# Fitting an antibody to the strands and loops of a helicase

An exposed beta strand poses an awkward chemical problem. Its backbone offers hydrogen bonds that demand precise geometry, while its side chains can put oily rings right beside amides and acids. A binder has to cover the greasy parts without burying polar groups that have no partner. Our target, a helicase or possibly one domain of it, presents such a mixture of strands and loops.

The target sequence: MKKKVYRVRTQYIFEGVFEVVAESREDAQQKVIQNCGLVMGGNIHSTLPDEEVNWAFSTHPEVRTGRITIQEEQMK

The starting antibody Fv: VH: EVKLVESGGDLVKPGGSLKLSCAASGFTFEFSNMSWVRQTPDKRLEWVATITMGSGETYYPDSVKGRFTISRDNAKNTLYLQMSSLKSEDTAMYYCARIEAYSKRRKDYWGQGTTVTVSS VL: DIELTQSPSSLTVTAGEKVTMSCKSSQSLFNIYFNVDILTWYQQKPGQPPKLLIYWASKRASGVPDRFTGSGSGRDFTLTISSVQAEDLAVYYCQNLADYPWTFGAGTKLELK

This is the structural model for those sequences.
């Protein structure tokens, strides 16, 4: 039995809502893009003042896989 | 003020069908994950269905999968539960709820419930 | 499916006493994506829907008195009421929100002597 190393293109899609205090729809969008996100191995995060942001997200991402290729080296 | 008002509960015979509605107001319904939770006469709580805000993905326990369908009309701020092939064990108070499993400052909204009785 | 076992099924106590109740899960409720235990505690009084007390195992919901404390991790969780008051008479439920299907414990009924 021969085992191989495979490379699997993978996406993890986390969906949710940020509520932000802002002056316009465009300002709100920019605040989310620039100041909010996910810390890998951590939590949903924001650099906005604590009282000016809230959020809710799904607990599990949608996992999508794409192209699968074989790495030249083999794994036993 | 947030309000969730369930309606459509009734007495039905085994094998029958029923559609529950939940009218929502006071929050952004379109951006909320919505759920149905039931409480049986012995006071046990059972999760029945969830529909997500984004893609509108639906989730069910095995006990109702294939018989119940959760849906939403975001234009009318209304959540639905279509129930078919009803059984006596489906007898319960049915709650409409917004339950955020993962949020920074969680706030639940629950309606007062609507009663479904399945009896011969 | 994740099964939650609550114990005891009922408690009778004197006002002012400390109360501890248990919720044990058949599987870990730890969410690896966000590093939190997604375990909820509800209080339910007759004729009312469940009221959120504790989420993420230990975080009090808004307006919940500090005499209510959630603790534990992984598979073993505890709700403690440091000094029981008359208004605390209720059934207390734990709920798994870590993974589908979402499941509830059978409840612990709290009564005053």
């Amino acid at each position: 039995m021969k085992k191989k190393v495979y490379r699997v293109r993978t996406q993890y899609i986390f969906e949710g809502v940020f509520e932000v205090v802002a002056e316009s729809r465009e300002d709100a969008q920019q605040k989310v893009i620039q100041n909010c996100g996910l810390v890998m191995g951590g939590n949903i995060h924001s650099t906005l003042p604590d009282e000016e942001v809230n959020w809710a997200f799904s607990t599990h991402p949608e996992v999508r896989t794409g192209r699968i290729t074989i790495q030249e080296e083999q794994m036993k | 003020e947030v309000k969730l008002v369930e309606s459509g509960g009734d007495l039905v015979k085994p094998g029958g069908s029923l559609k529950l509605s939940c009218a929502a107001s006071g929050f952004t319904f379109e951006f909320s994950n919505m759920s149905w939770v039931r409480q049986t006469p012995d006071k046990r709580l059972e999760w029945v269905a969830t529909i997500t805000m984004g893609s509108g993905e639906t989730y069910y326990p095995d006990s109702v999968k294939g018989r119940f369908t959760i849906s939403r009309d975001n234009a009318k701020n209304t959540l639905y539960l279509q129930m078919s092939s009803l059984k006596s064990e489906d007898t319960a108070m049915y709650y409409c709820a917004r339950i955020e499993a993962y949020s920074k400052r969680r706030k639940d909204y629950w309606g007062q419930g609507t009663t479904v009785t399945v009896s011969s | 499916d994740i099964e939650l076992t609550q114990s005891p099924s009922s408690l009778t106590v004197t006002a002012g006493e400390k109360v501890t109740m248990s919720c044990k899960s058949s599987q870990s409720l730890f969410n690896i994506y966000f590093n939190v235990d997604i375990l909820t505690w509800y209080q339910q009084k007759p004729g009312q829907p469940p009221k959120l007390l504790i989420y993420w195992a230990s975080k009090r919901a808004s307006g919940v008195p500090d005499r209510f404390t959630g603790s534990g991790s992984g598979r073993d969780f505890t709700l403690t009421i440091s000094s029981v008051q008359a208004e605390d008479l209720a059934v207390y439920y734990c709920q798994n929100l870590a993974d589908y299907p979402w499941t509830f414990g059978a409840g612990t009924k709290l009564e005053l002597k």

Numbering runs sequentially along each chain, with no antibody scheme applied. Every structure and every verdict on binding here comes from computation, not measurement.

At the start, the heavy-chain loop CDR-H3 runs along the target from Val53 to Phe57, while the light-chain loop CDR-L1 sits near target Phe14 and Thr59. Each variant is compared with the current lead, which is initially this starting design.

## CDR-L1 and the heavy-chain periphery

The first variant changes light-chain tyrosine 33 to histidine, and checked in silico, it looks like a downgrade. The tyrosine rests against target Tyr12, Phe14 and Pro61, whereas the histidine cannot be placed with confidence. A smaller, more polar ring may suit this hydrophobic surface less well, though the uncertain placement makes that tentative. Tyrosine stays.

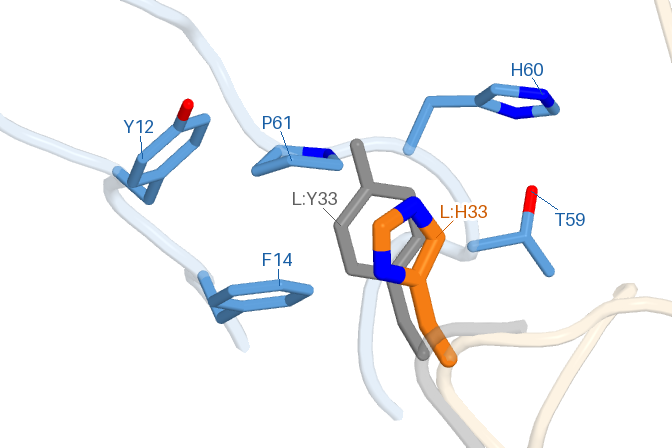
Light-chain tyrosine 33 (gray) to histidine (orange), with target Tyr12, Phe14, Thr59, His60 and Pro61 in blue. Each close-up shows one of several predicted models, with close polar atoms joined by dashes; a bond that most other predictions lack is treated as absent in the text.

With heavy-chain phenylalanine 31 to leucine, predicted affinity holds about steady. The CDR-H1 ring lies against target Val17, which leucine only grazes. That small hydrophobic contact seems to contribute little, and the lead is unchanged.

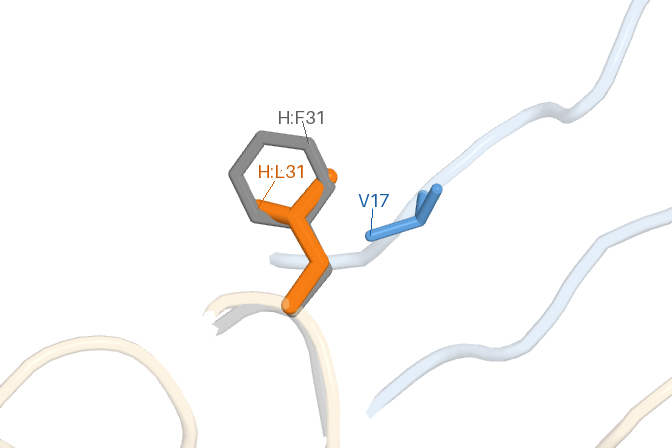
Heavy-chain phenylalanine 31 to leucine, beside target Val17.

Together, heavy-chain lysine 107 to arginine and light-chain isoleucine 38 to leucine make the antibody stickier in the model. The CDR-H3 lysine has no lasting target contact, but arginine, with its longer reach and broad charged tip, forms a salt bridge with target Glu19. The leucine sits against target Thr59 as isoleucine does, and light-chain Tyr33 picks up target His60. This variant cannot divide the credit between the replacements, and both enter the new lead.

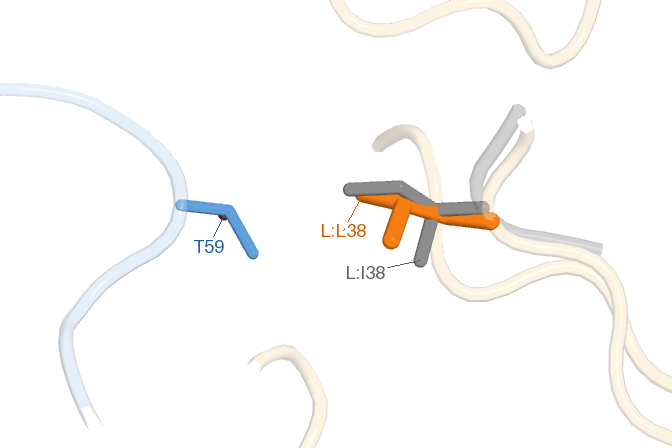
Light-chain isoleucine 38 to leucine, beside target Thr59.

## The target's acidic side chains

The predicted affinity with heavy-chain glutamate 57 to arginine roughly equals that of the current lead. The CDR-H2 glutamate makes no consistent contact, while arginine reaches target Glu62. Opposite charges sound promising, but the model shows only packing, with no salt bridge. Glutamate remains.

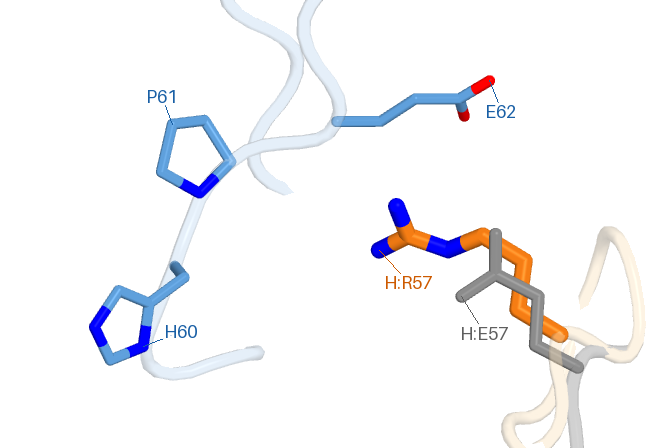
Heavy-chain glutamate 57 to arginine, near target His60, Pro61 and Glu62.

Heavy-chain arginine 105 to asparagine looks like a wash in silico. The arginine forms a salt bridge with target Asp50 and hydrogen bonds to the backbone of Asp50 and Val53. Asparagine gives these up but retains the packing and backbone hydrogen bond with target Asn54. The main chain may matter more here than the charge, especially with heavy-chain Lys104 also available to Asp50. The lead keeps arginine.

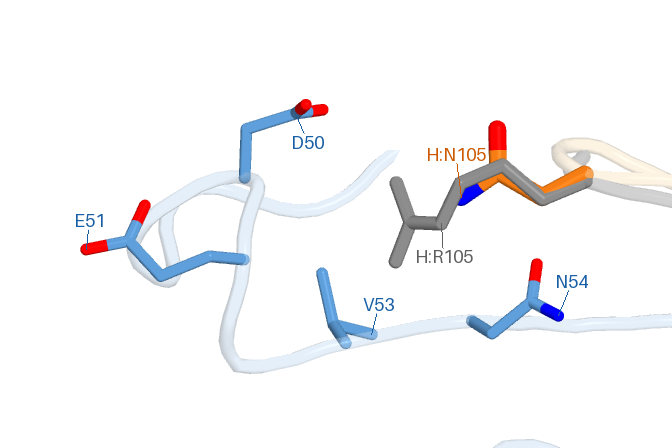
Heavy-chain arginine 105 to asparagine, with target Asp50, Glu51, Val53 and Asn54.

## Around target Phe14 and Val17

Under heavy-chain glutamate 100 to isoleucine plus light-chain phenylalanine 34 to leucine, computed affinity goes down. Either side chain at heavy-chain position 100 touches target Ala56. Light-chain Phe34, however, spans target Phe14, Leu38, Ile44 and Thr59, and leucine keeps only Thr59. Neighboring light-chain Tyr33 also slips off target His60 and Pro61. The missing ring is the natural suspect, but this pair does not isolate it. Neither replacement is kept.

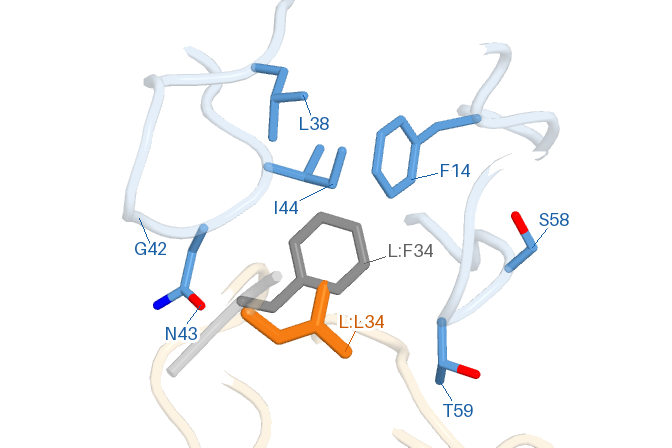
Light-chain phenylalanine 34 to leucine, among target Phe14, Leu38, Ile44 and Thr59.

Light-chain tyrosine 33 to phenylalanine leaves the modelled antibody about as sticky as before. The ring holds on to target Phe14, trades His60 and Pro61 for Leu38 and Met40, and the residue forms a backbone hydrogen bond with target Gly41. Light-chain Asn31 and Asn35 lose their hydrogen bonds to the target. Alongside the histidine result, this suggests that a largely nonpolar ring matters more than the hydroxyl. The lead retains tyrosine.

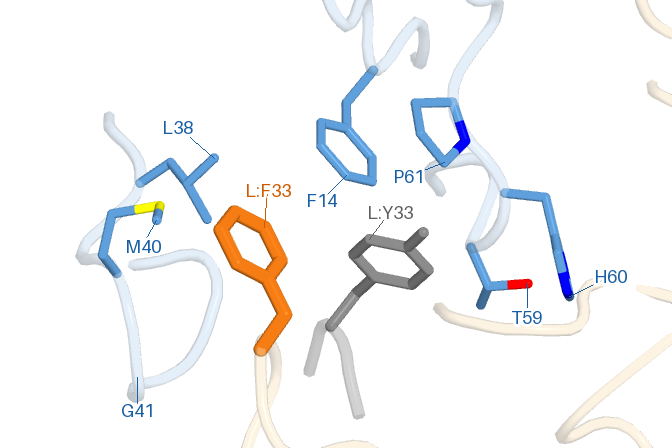
Light-chain tyrosine 33 to phenylalanine, with target Phe14, Leu38, Met40, Gly41, His60 and Pro61.

The affinity expected from heavy-chain phenylalanine 31 to histidine is close to the current lead's. Histidine covers target Val17 just as phenylalanine does, so a more polar ring appears acceptable here. It is not carried forward.

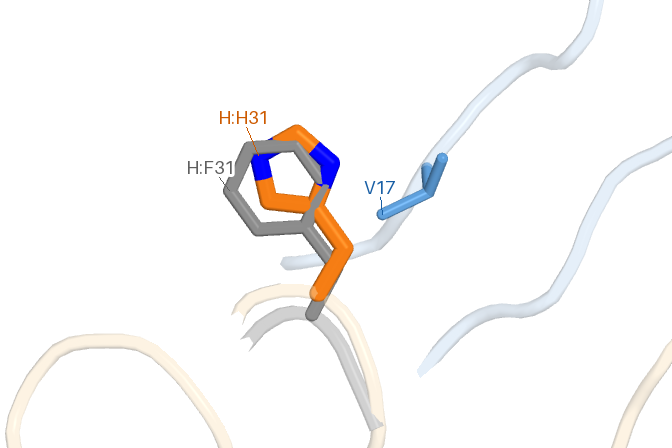
Heavy-chain phenylalanine 31 to histidine, next to target Val17.

Heavy-chain phenylalanine 31 to serine comes out of the calculation about even. Serine is too short to do more than brush target Val17, which strengthens the case that the ring's contact is dispensable. The lead stays as it is.

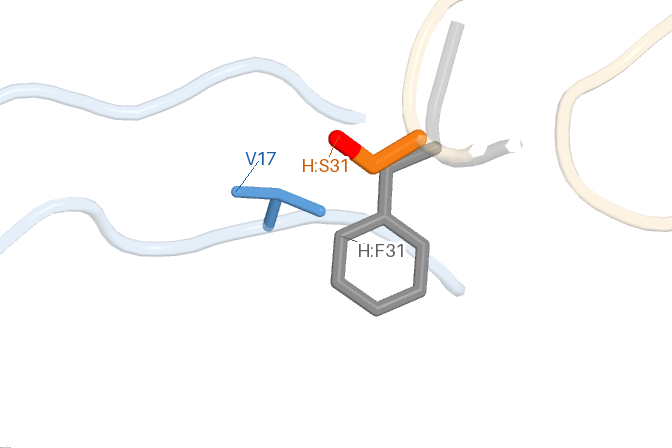
Heavy-chain phenylalanine 31 to serine, near target Val17.

With light-chain phenylalanine 30 to leucine, predicted affinity rises. Neither side chain makes sustained contact with the target. Elsewhere, heavy-chain Tyr102 gains target Thr59, light-chain Phe34 shifts from Thr59 toward target Asn43, and light-chain Asn35 loses its hydrogen bond to target Gly41. CDR-L1 may be settling differently, but the contacts offer no clear explanation. This variant becomes the current lead.

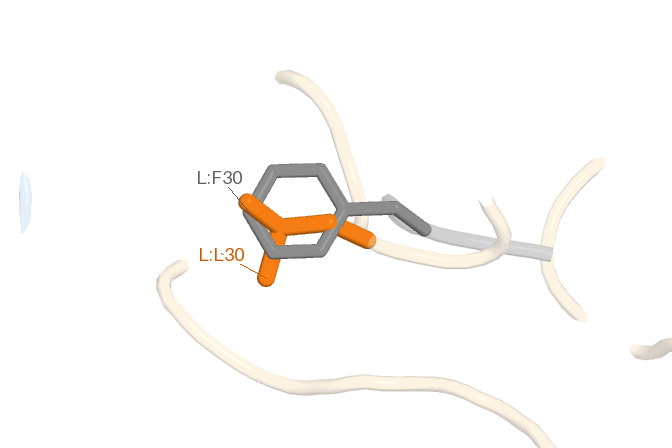
Light-chain phenylalanine 30 to leucine, with no target residue close enough to be drawn.

Light-chain phenylalanine 34 to leucine, this time alone, makes the antibody far less sticky in the model. In the current lead the ring contacts target Phe14, Leu38 and Asn43. Leucine abandons them for Thr59, and light-chain Tyr33 loses target His60. Being hydrophobic is apparently not enough, and the breadth of a flat ring may be needed to span this patch. The result also makes this replacement a plausible cause of the earlier pair's decline. Phenylalanine stays.

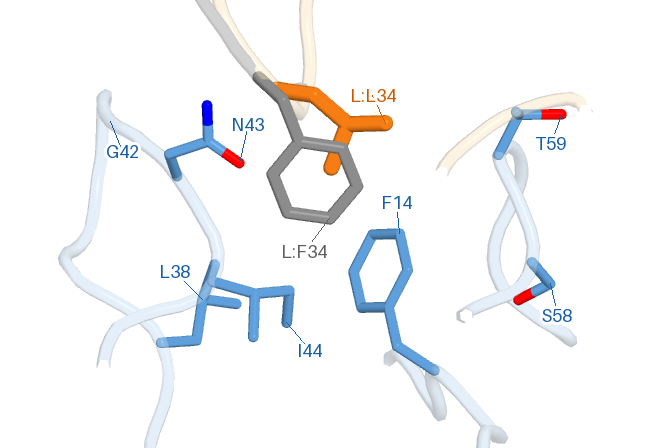
Light-chain phenylalanine 34 to leucine, facing target Phe14, Leu38, Asn43 and Thr59.

Returning light-chain leucine 38 to isoleucine gives a predicted affinity on a par with the current lead's. Isoleucine now only skims target Thr59, while light-chain Phe34 regains that contact. This hints that heavy-chain Arg107 drove the earlier paired gain, although the background has since changed. Leucine remains in the lead.

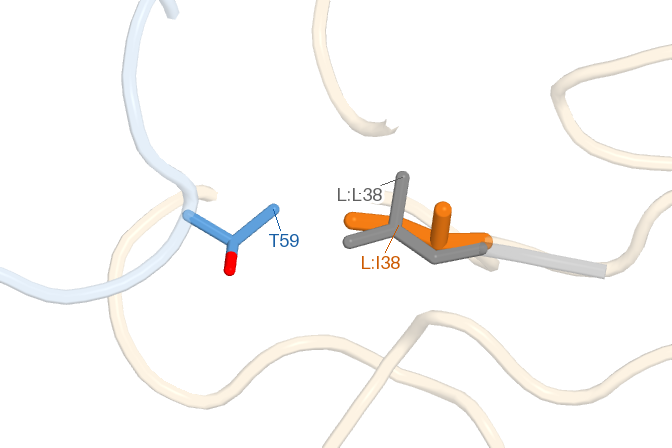
Light-chain leucine 38 to isoleucine, beside target Thr59.

## CDR-H3 and the flanking loops

Checked computationally, heavy-chain alanine 101 to glycine with heavy-chain tyrosine 102 to proline looks like a step down. Both alanine and glycine make only glancing contact. Tyr102 hydrogen-bonds to target Asn43 and the Ile44 backbone, and lies against Trp55, Phe57 and Thr59. Proline preserves only the Thr59 contact and the backbone hydrogen bond with Phe57. Lost side-chain contacts could explain the drop, but both replacements also alter backbone flexibility, so neither can be singled out. Both are dropped.

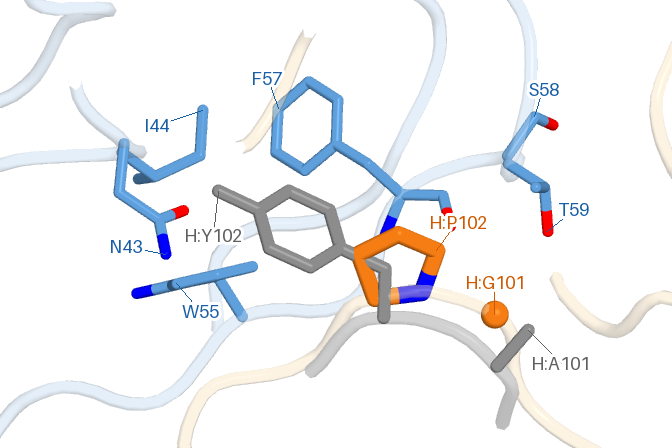
Heavy-chain alanine 101 to glycine and tyrosine 102 to proline, with target Asn43, Ile44, Trp55, Phe57 and Thr59.

Under heavy-chain phenylalanine 31 to tyrosine, computed affinity barely moves. The ring still meets target Val17, and the added hydroxyl finds no partner on the target. Heavy-chain Glu100 loses its contact with target Ala56 at no evident cost. The lead is unchanged.

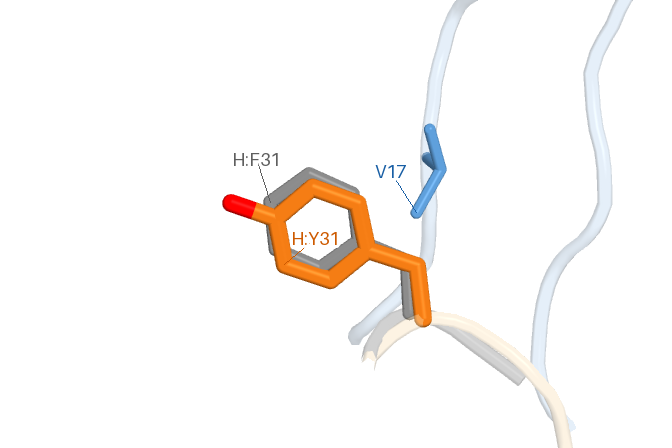
Heavy-chain phenylalanine 31 to tyrosine, against target Val17.

Combining heavy-chain phenylalanine 31 to isoleucine with heavy-chain tyrosine 102 to proline loosens the predicted grip. Isoleucine maintains the contact with target Val17. Proline touches target Trp55 and keeps the backbone bond to Phe57, but again loses Asn43 and Ile44. Heavy-chain Glu100 also ends up near the like charge of target Glu19. Given the tolerance seen at position 31, proline is the likelier cause, though it is never tested alone. The pair is set aside.

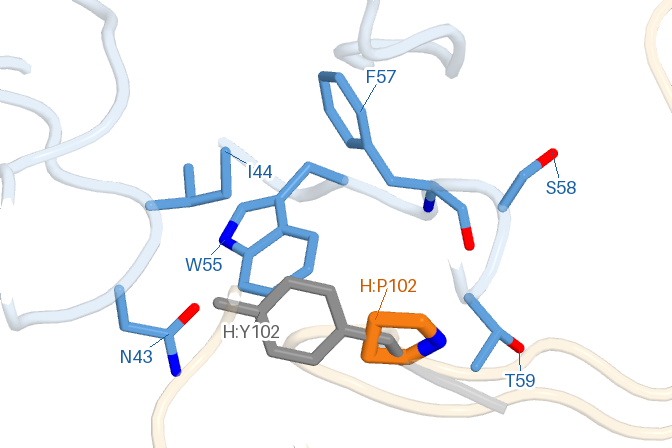
Heavy-chain tyrosine 102 to proline, near target Asn43, Ile44, Trp55 and Phe57.

The affinity predicted for light-chain phenylalanine 34 to serine trails that of the current lead. Serine leaves target Phe14 and Leu38 behind and scarcely reaches Gly42 and Asn43. This again suggests that the ring matters, though the contacts do not explain why serine costs less than leucine. Phenylalanine is retained.

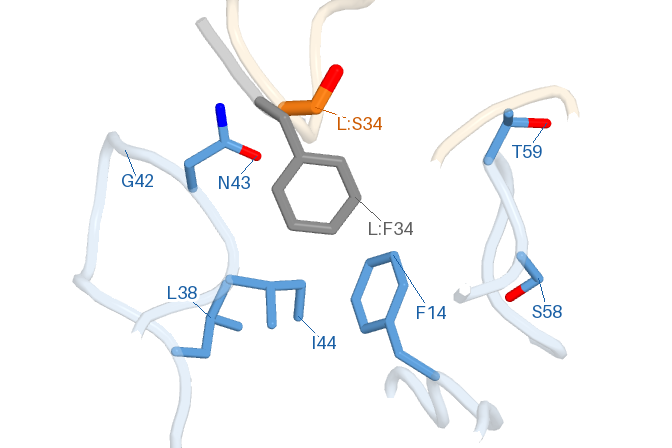
Light-chain phenylalanine 34 to serine, with target Phe14, Leu38, Gly42 and Asn43.

Heavy-chain methionine 53 to arginine looks neutral in silico. The CDR-H2 methionine lies along target Glu15, Gly16 and Val17, while arginine touches only Val17 and forms no salt bridge with Glu15. Heavy-chain Arg107 also loses its bridge to target Glu19, so either that bridge is not essential or small gains elsewhere compensate, such as a hydrogen bond from heavy-chain Ser103 to the target Trp55 backbone. Methionine stays.

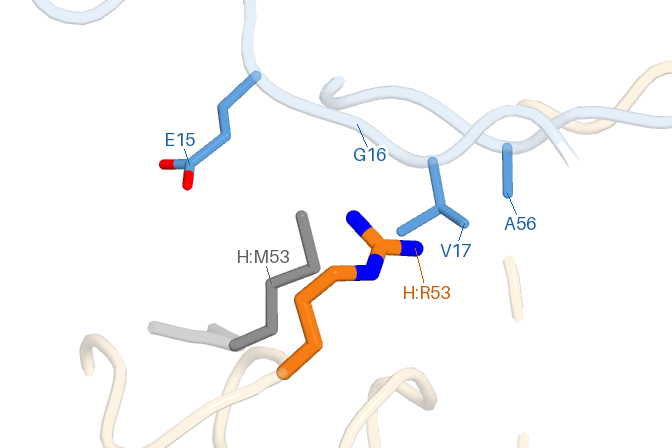
Heavy-chain methionine 53 to arginine, along target Glu15, Gly16 and Val17.

With heavy-chain tyrosine 102 to glutamine, modelled affinity goes up. Glutamine lets go of target Ile44 but keeps the hydrogen bond to Asn43, the backbone bond with Phe57, and the packing against Trp55, Phe57 and Thr59. Nearby, heavy-chain Ser103 bonds to the target Trp55 backbone, light-chain Tyr33 gains target Tyr12, and light-chain Phe34 regains Thr59. A slimmer side chain that still reaches Asn43, as proline does not, may give the surrounding loops room to settle. Glutamine is carried forward.

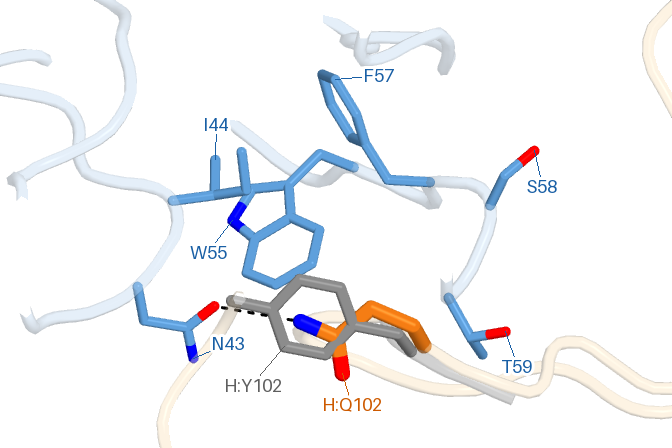
Heavy-chain tyrosine 102 to glutamine, among target Asn43, Ile44, Trp55, Phe57 and Thr59.

## The assembled interface

The best design overall carries heavy-chain Gln102 and Arg107 with light-chain Leu30 and Leu38. It is predicted to bind far better than the starting antibody, although confidence in its modelled interface is only moderate.

Its sequence: VH: EVKLVESGGDLVKPGGSLKLSCAASGFTFEFSNMSWVRQTPDKRLEWVATITMGSGETYYPDSVKGRFTISRDNAKNTLYLQMSSLKSEDTAMYYCARIEAQSKRRRDYWGQGTTVTVSS VL: DIELTQSPSSLTVTAGEKVTMSCKSSQSLLNIYFNVDLLTWYQQKPGQPPKLLIYWASKRASGVPDRFTGSGSGRDFTLTISSVQAEDLAVYYCQNLADYPWTFGAGTKLELK

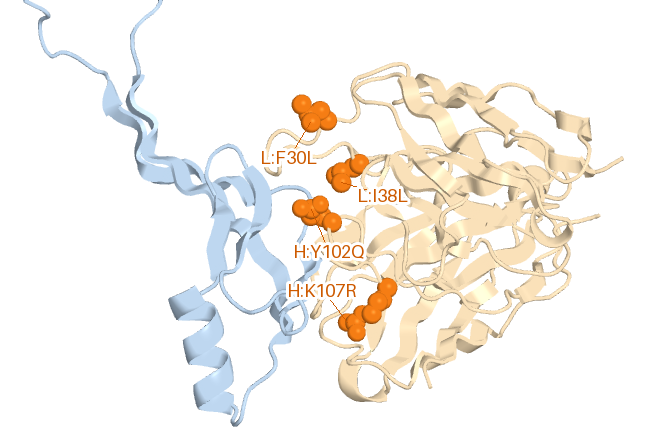
The final complex, with the target in pale blue, the antibody in pale orange and side chains that differ from the start as orange spheres.

## What this target wants

The predictions favor aromatic cover for the hydrophobic patch around target Phe14. Light-chain position 34 does best with phenylalanine, which reaches target Phe14, Leu38 and Ile44, and position 33 accepts tyrosine or phenylalanine. Avoid leucine or serine at 34 and histidine at 33. Leucine is preferred to phenylalanine at light-chain position 30, for reasons that seem indirect.

Along the strand from target Val53 to Phe57, the favored design hydrogen-bonds to the backbone through heavy-chain residues 102 to 105. Position 102 appears to want a polar side chain long enough to reach target Asn43, with glutamine ahead of tyrosine and proline best avoided. Heavy-chain Lys104 pairs with target Asp50 and light-chain Trp56 lies against target Trp55, but neither is varied, so their importance is untested.

Positive charge is no general recipe, despite the target's acids. Arginine at heavy-chain position 107, facing target Glu19, is probably helpful, but it brings no predicted gain at 53 or 57, and asparagine does about as well at 105. Heavy-chain position 31 tolerates large and small side chains alike, and light-chain position 38 takes leucine or isoleucine. The predictions point instead to preserving the rings at light-chain positions 33 and 34 and a polar fit at heavy-chain position 102.